Interviewer: The binder covers a mostly helical surface of the small ribosomal subunit protein eS12, a hydrophobic patch bordered by charged side chains.

The target sequence is MAEEGISAGGVMDVNTALQEVLKTALIHDGLARGIREAAKALDKRQAHLCVLASNCDEPMYVKLVEALCAEPQINLIKVDDNKKLGEWVGLCKIDREGKPRKVVGCSCVVVKDYGKESQAKDVIEEYFKIKK

The starting minibinder is PSFRDEAEDALRLLREFRERYRADGDVDALEDILEKFNFSEPMGDLLILFIVQLRIAQRSGSGSEEEIEKMYDDLEEYLEELVRRQ

Modelled complex:
Amino acid sequence: MAEEGISAGGVMDVNTALQEVLKTALIHDGLARGIREAAKALDKRQAHLCVLASNCDEPMYVKLVEALCAEPQINLIKVDDNKKLGEWVGLCKIDREGKPRKVVGCSCVVVKDYGKESQAKDVIEEYFKIKK
Amino acid sequence: PSFRDEAEDALRLLREFRERYRADGDVDALEDILEKFNFSEPMGDLLILFIVQLRIAQRSGSGSEEEIEKMYDDLEEYLEELVRRQ
């Protein structure tokens, strides 16, 4: 769940929008998944959005990722569950009923390429305008 | 070796990073040194995050000497605490 999530007008909430944005980016091979890939993307100035799970086992990772996003002013959304983030970015197996199984937790994801324009992307962009 | 088992080696390396950084500010050299130590994934990831933080601070021109010293202080303190818990 994102820390601050209510879109104006009640069309699509931020958490739903985030999941759609991540799905679209995954399909277009535009995600960096995990700490190491995310760090490299930030280092190369390829990051448009950073998603950080605040419940990771090592709190120093959270502190460092926050700092990495702050200086270049990269948009950062925190979620409260690294296993949900892993599921949303495809770090799981899908069973015969279409349910995720064997979910691997993911502490950090960076969007390098959103792929296509979408209502979900617009919701995320509006979210950051409201924050400041 | 576990994340905590590597903490003493990581702290020693970080102190070496600090000395070399003060001398010439060459973050690429620090990354090269890190690759030689073959830390396990959790510790290697932590140290690469730190190196990237240094590089970004250098590029932005916003990383004052005081801010960079605090970055080192914070990570050293964290690693020192891990060493104490062993």

How do they meet?

Designer: Every structure and outcome here comes from computation, not experiment. The binder's third helix lays L46 and L49 against the target's patch of I35, M60, Y61, L64 and V65, while its fourth helix reaches the target's E58 and K63.

Interviewer: Is predicted binding better after P42I, L46F, L49F and D74E, or not?

Designer: Not. It's far worse, with no reliable pose. The leucines at 46 and 49 fit against the target's patch, so larger rings may crowd it, but these mutations can't be judged separately.

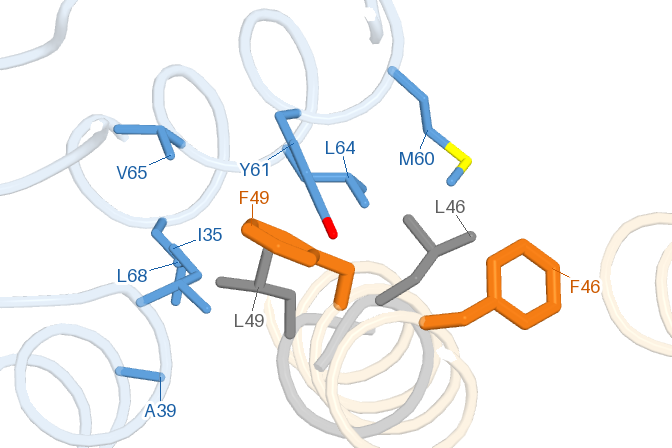
L49F and L46F near the target's I35, M60, Y61 and L64, with old side chains gray, new ones orange and target residues blue. Throughout, dashed lines are the polar contacts of just the one model drawn; the text goes by what most predictions agree on, which may be fewer bonds.

Interviewer: With E77R, does the modelled binder become less sticky toward the target?

Designer: No, about equally sticky. Neither side chain at this fourth-helix position keeps a contact with the target, which probably explains why reversing the charge matters little.

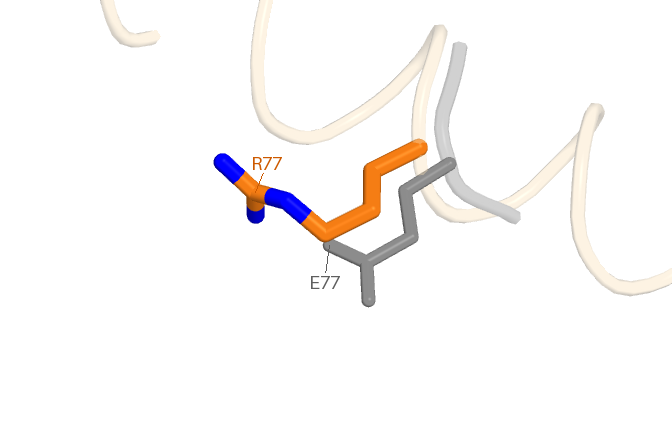
E77R, with no target residue close enough to draw.

Interviewer: Would the variant with V52N and R59Y be a stronger or weaker candidate?

Designer: Much weaker, the prediction says, and its placement is uncertain. In the parent sequence, V52 rests on the target's A39, D43 and L68, and R59 forms a salt bridge with D43. Adding polarity beside L68 or removing that charge could each be costly.

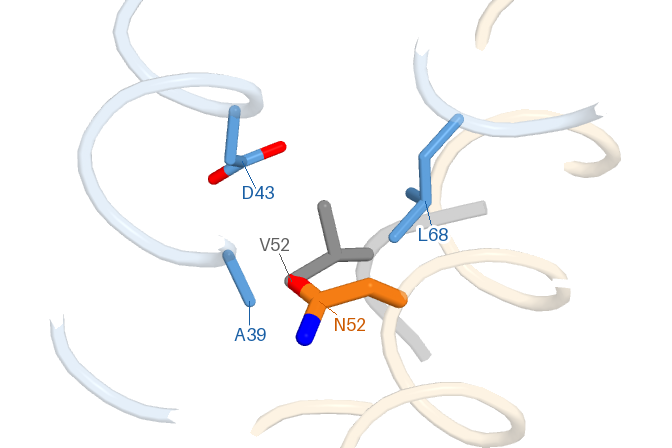
V52N beside the target's A39, D43 and L68.

Interviewer: Is binding expected to improve after I48F and I56Q?

Designer: Yes, and this becomes the parent sequence. I48 only grazes the target's R36, whereas phenylalanine spreads over R36, A39 and K40. Position 56 trades packing on the target's E71 and P72 for packing on L68 and E71, plus a hydrogen bond to L68's backbone. Either mutation could be responsible.

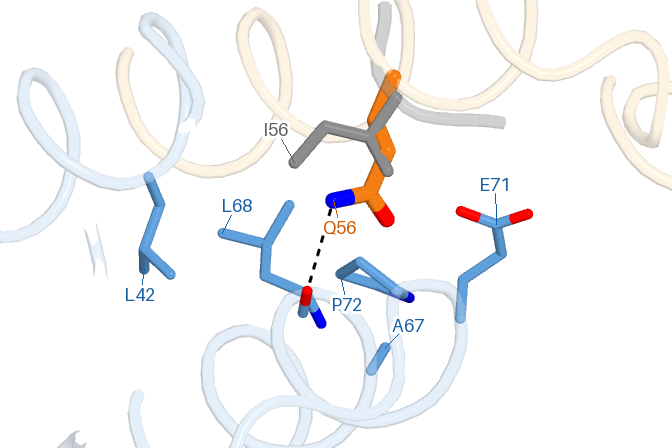
I56Q near the target's L68, E71 and P72.

Interviewer: Does F48E make the binder less sticky in the model?

Designer: Yes, less sticky. Glutamate still touches the target's R36 but loses A39 and K40. Despite the positive charges nearby, this spot seems to prefer a broad nonpolar face, which can lie along the carbon stems of arginine and lysine.

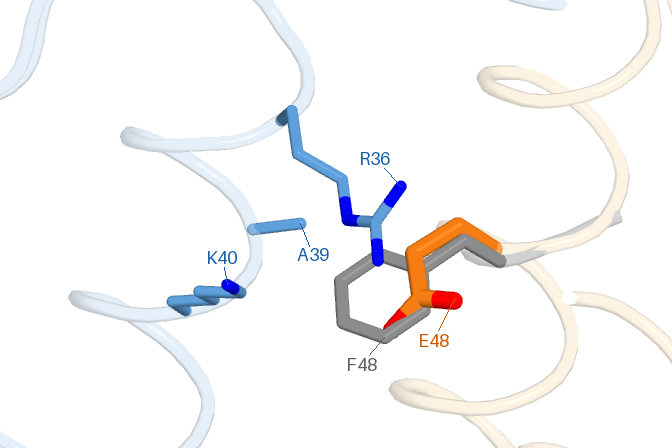
F48E beside the target's R36, A39 and K40.

Interviewer: Do P42S and L49H give a stronger or weaker candidate?

Designer: Far weaker, it seems, with no dependable pose predicted. P42 hydrogen-bonds to the target's Y61 through its backbone, which serine could also do. I suspect the polar histidine more, since L49 sits amid the hydrophobic patch.

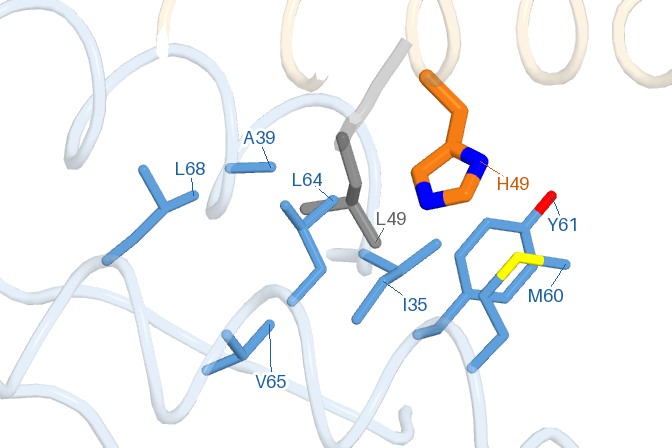
L49H among the target's I35, A39, Y61, L64 and V65.

Interviewer: Is computed binding better after F50I and Y78V, or not?

Designer: Not. It's much worse. Position 50 skims the target's L64 either way. Valine at 78 still meets the target's M60 but lacks tyrosine's hydrogen bond to E58, and the binder's D74 loses its salt bridge to K63. Those losses may contribute, as may altered packing within the binder.

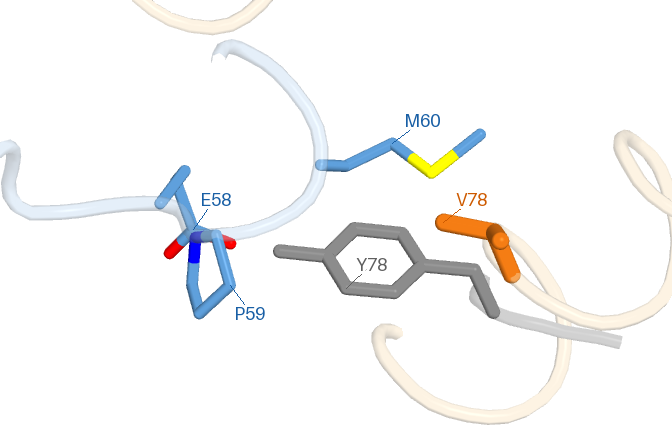
Y78V near the target's E58, P59 and M60.

Interviewer: With M43V, L46F, R55Q and L82R, is the binder predicted to be less sticky?

Designer: Yes, far less. Position 43 stays marginal, F46 adds contact with the target's L64, and R82 gains a salt bridge to E58. But Q55 gives up arginine's salt bridge to the target's D43, and the binder's Q56 lets go of L68. The new contacts apparently don't compensate.

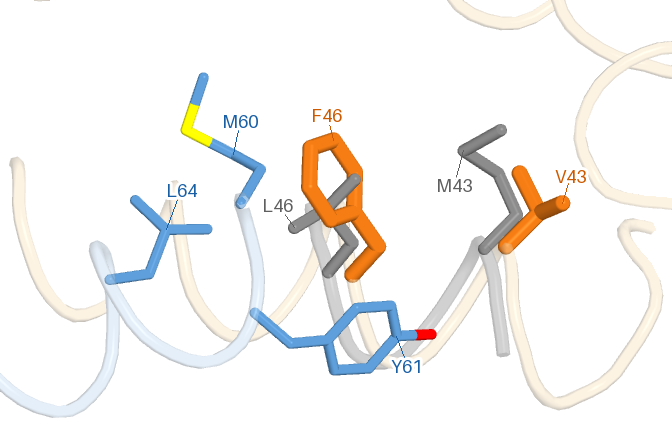
L46F and M43V near the target's M60, Y61 and L64.

Interviewer: Would D45T, V52A, S60Y and D74E make a stronger or weaker candidate?

Designer: Stronger, by the prediction, and all are carried forward. T45 stays on the target's I35 but loses the salt bridge to R36. A52 and E74 preserve their predecessors' contacts. Y60 exchanges serine's hydrogen bond to the target's E71 for packing across E71 and P72. That broader cover may help, though no mutation is isolated.

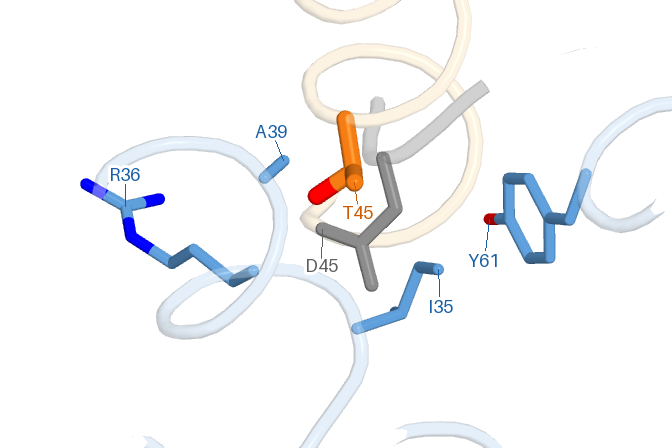
D45T near the target's I35, R36, A39 and Y61.

Interviewer: Is predicted binding better after E74Q?

Designer: Not better; essentially unchanged. The salt bridge to the target's K63 disappears, so it seems dispensable here.

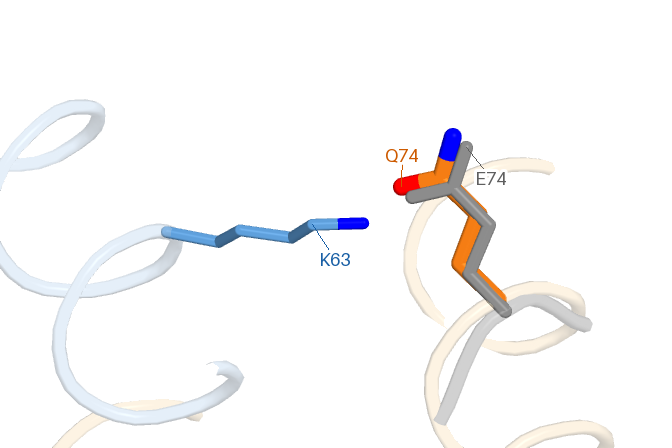
E74Q beside the target's K63.

Interviewer: Does P42R leave the modelled binder less sticky?

Designer: No, stickier, and it joins the parent sequence. Arginine keeps the backbone hydrogen bond to the target's Y61 and also lies against E58, forming a salt bridge. The binder's T45 now touches Y61 too. A long positive side chain seems to suit this acidic loop.

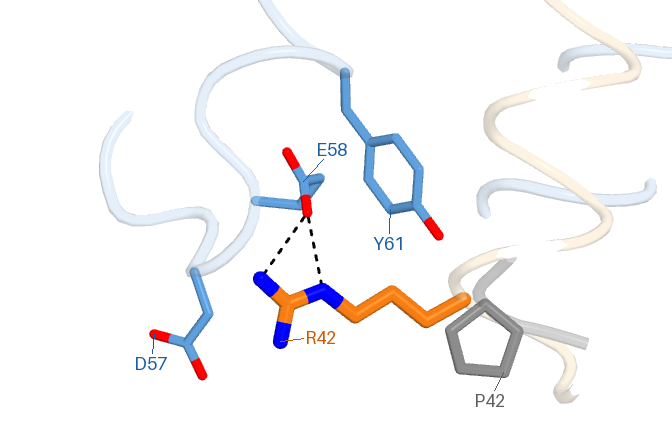
P42R near the target's D57, E58 and Y61.

Interviewer: Is the candidate stronger or weaker with K36R and R85Q?

Designer: Neither; it's predicted to be about equivalent. These binder positions, in the second helix and the tail, have no lasting target contact before or after.

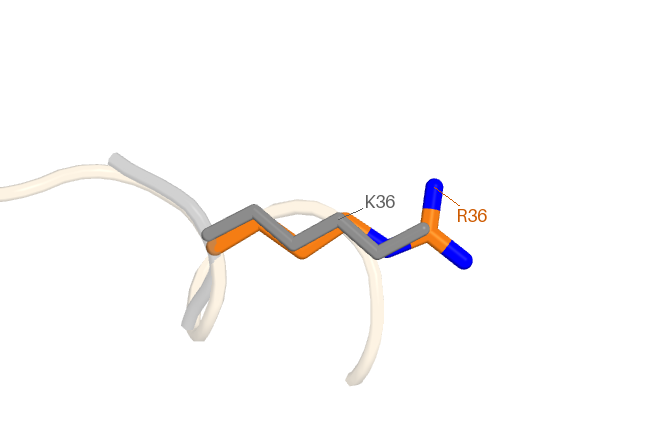
The binder's K36R, with no target residue within drawing range.

Interviewer: Is binding expected to be better after L49V, F50I, R55W and Y78D?

Designer: No, far worse, and the model finds no convincing pose. Valine shortens the reach into the target's patch, tryptophan removes a charge paired with D43, and aspartate puts a negative charge near E58. Any of these could hurt, as could changing F50, which hardly meets the target.

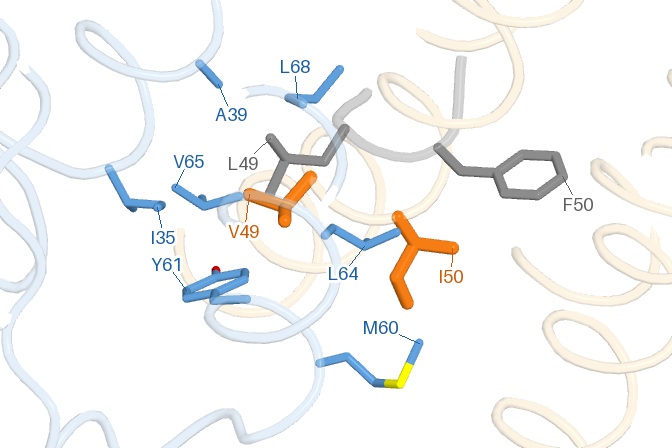
L49V and F50I, with the variant laid onto the earlier design's pose, near the target's I35, Y61, L64 and V65.

Interviewer: With Y60F and Y78L, does the binder become less sticky in the prediction?

Designer: Yes, less sticky. F60 covers the target's E71 and P72 as tyrosine does. L78, though, only brushes the target's E58 and M60 and cannot hydrogen-bond to E58, making it the likelier cause. The binder's R59 also loses its salt bridge to D43.

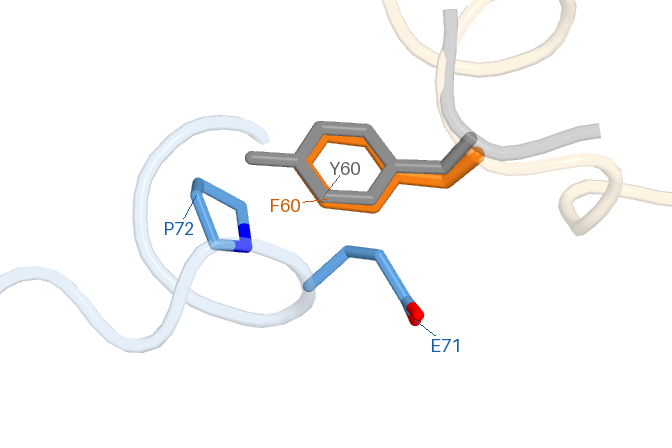
Y60F against the target's E71 and P72.

Interviewer: Would P1Q be a stronger or weaker candidate?

Designer: Neither, it seems, from the model. The binder's first residue makes no stable target contact in either form.

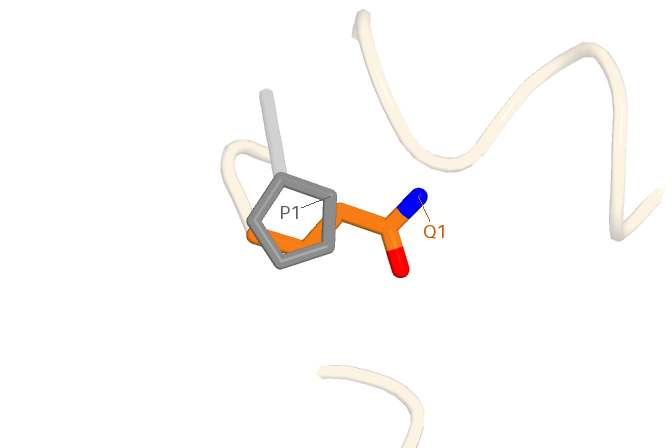
P1Q, with no target residue near enough to show.

Interviewer: Is computed binding better after F3L, F50M, R59L and E74V, or not?

Designer: Not. It's worse. Positions 3 and 50 lose faint contacts, and V74 swaps the salt bridge to the target's K63 for packing on M60. L59 removes a positive charge near the target's R45 but gives up the salt bridge and hydrogen bond to D43. The binder's F48 also slips off A39 and D43, so a loosened hold around D43 is a plausible cause.

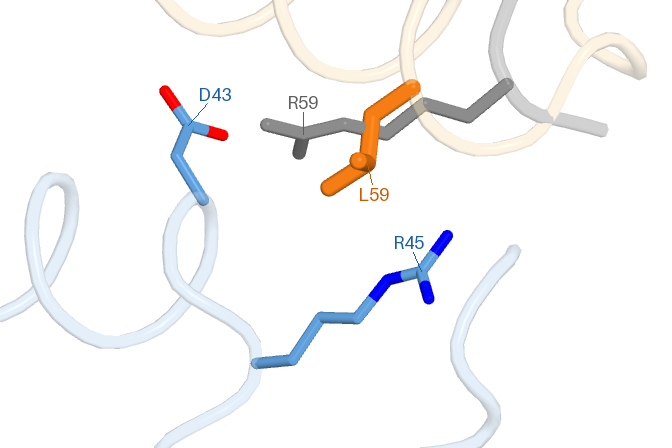
R59L beside the target's D43 and R45.

Interviewer: With F48N, F50L, Q56E and Y60Q, is the binder expected to be less sticky?

Designer: Yes, much less. E56 gains a salt bridge to the target's R45 but loses the hydrogen bond to L68. Q60 hydrogen-bonds to E71's backbone but leaves P72, and L50 makes no steady contact. N48 loses the ring's packing on the target's A39, K40 and D43, which echoes F48E and may explain part of the drop.

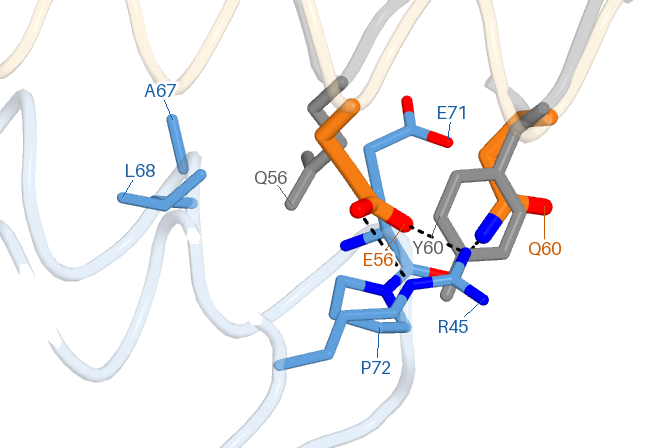
Q56E and Y60Q near the target's R45, L68, E71 and P72.

Interviewer: Which design comes out best overall?

Designer: The one carrying P42R, D45T, I48F, V52A, I56Q, S60Y and D74E. It has a confidently modelled interface and is predicted to bind far better than the start.

Its sequence is PSFRDEAEDALRLLREFRERYRADGDVDALEDILEKFNFSERMGTLLFLFIAQLRQAQRYGSGSEEEIEKMYDELEEYLEELVRRQ

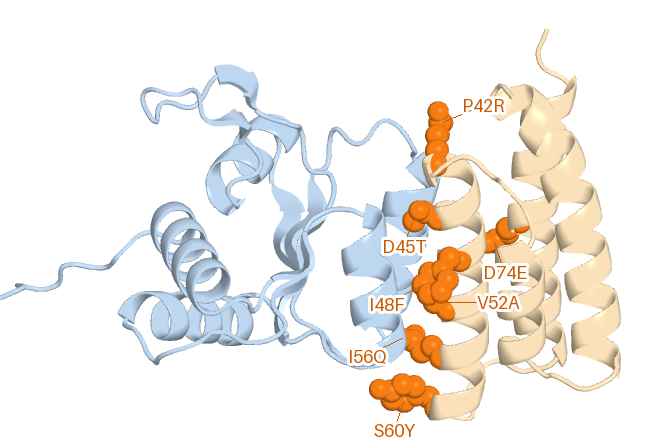
The final complex, with the target pale blue, the binder pale orange and side chains that differ from the start as orange spheres.

Interviewer: So what does this target want from a binder?

Designer: The predictions favor a helix with leucines at 46 and 49 on the target's hydrophobic patch, and an aromatic ring at 48 over A39 and K40. They favor arginine at 42 for the target's E58, arginines at 55 and 59 for D43, and tyrosine at 78, which hydrogen-bonds to E58 while covering M60. Threonine at 45, alanine at 52, glutamine at 56 and tyrosine at 60 belong to improved combinations, without individual proof. The charge at 74 seems optional, and positions away from the interface tolerate the changes tried.

They argue against small polar or acidic side chains at 48. Replacing L46, L49, R55, R59 or Y78 also looks risky, although that evidence comes only from variants with several mutations.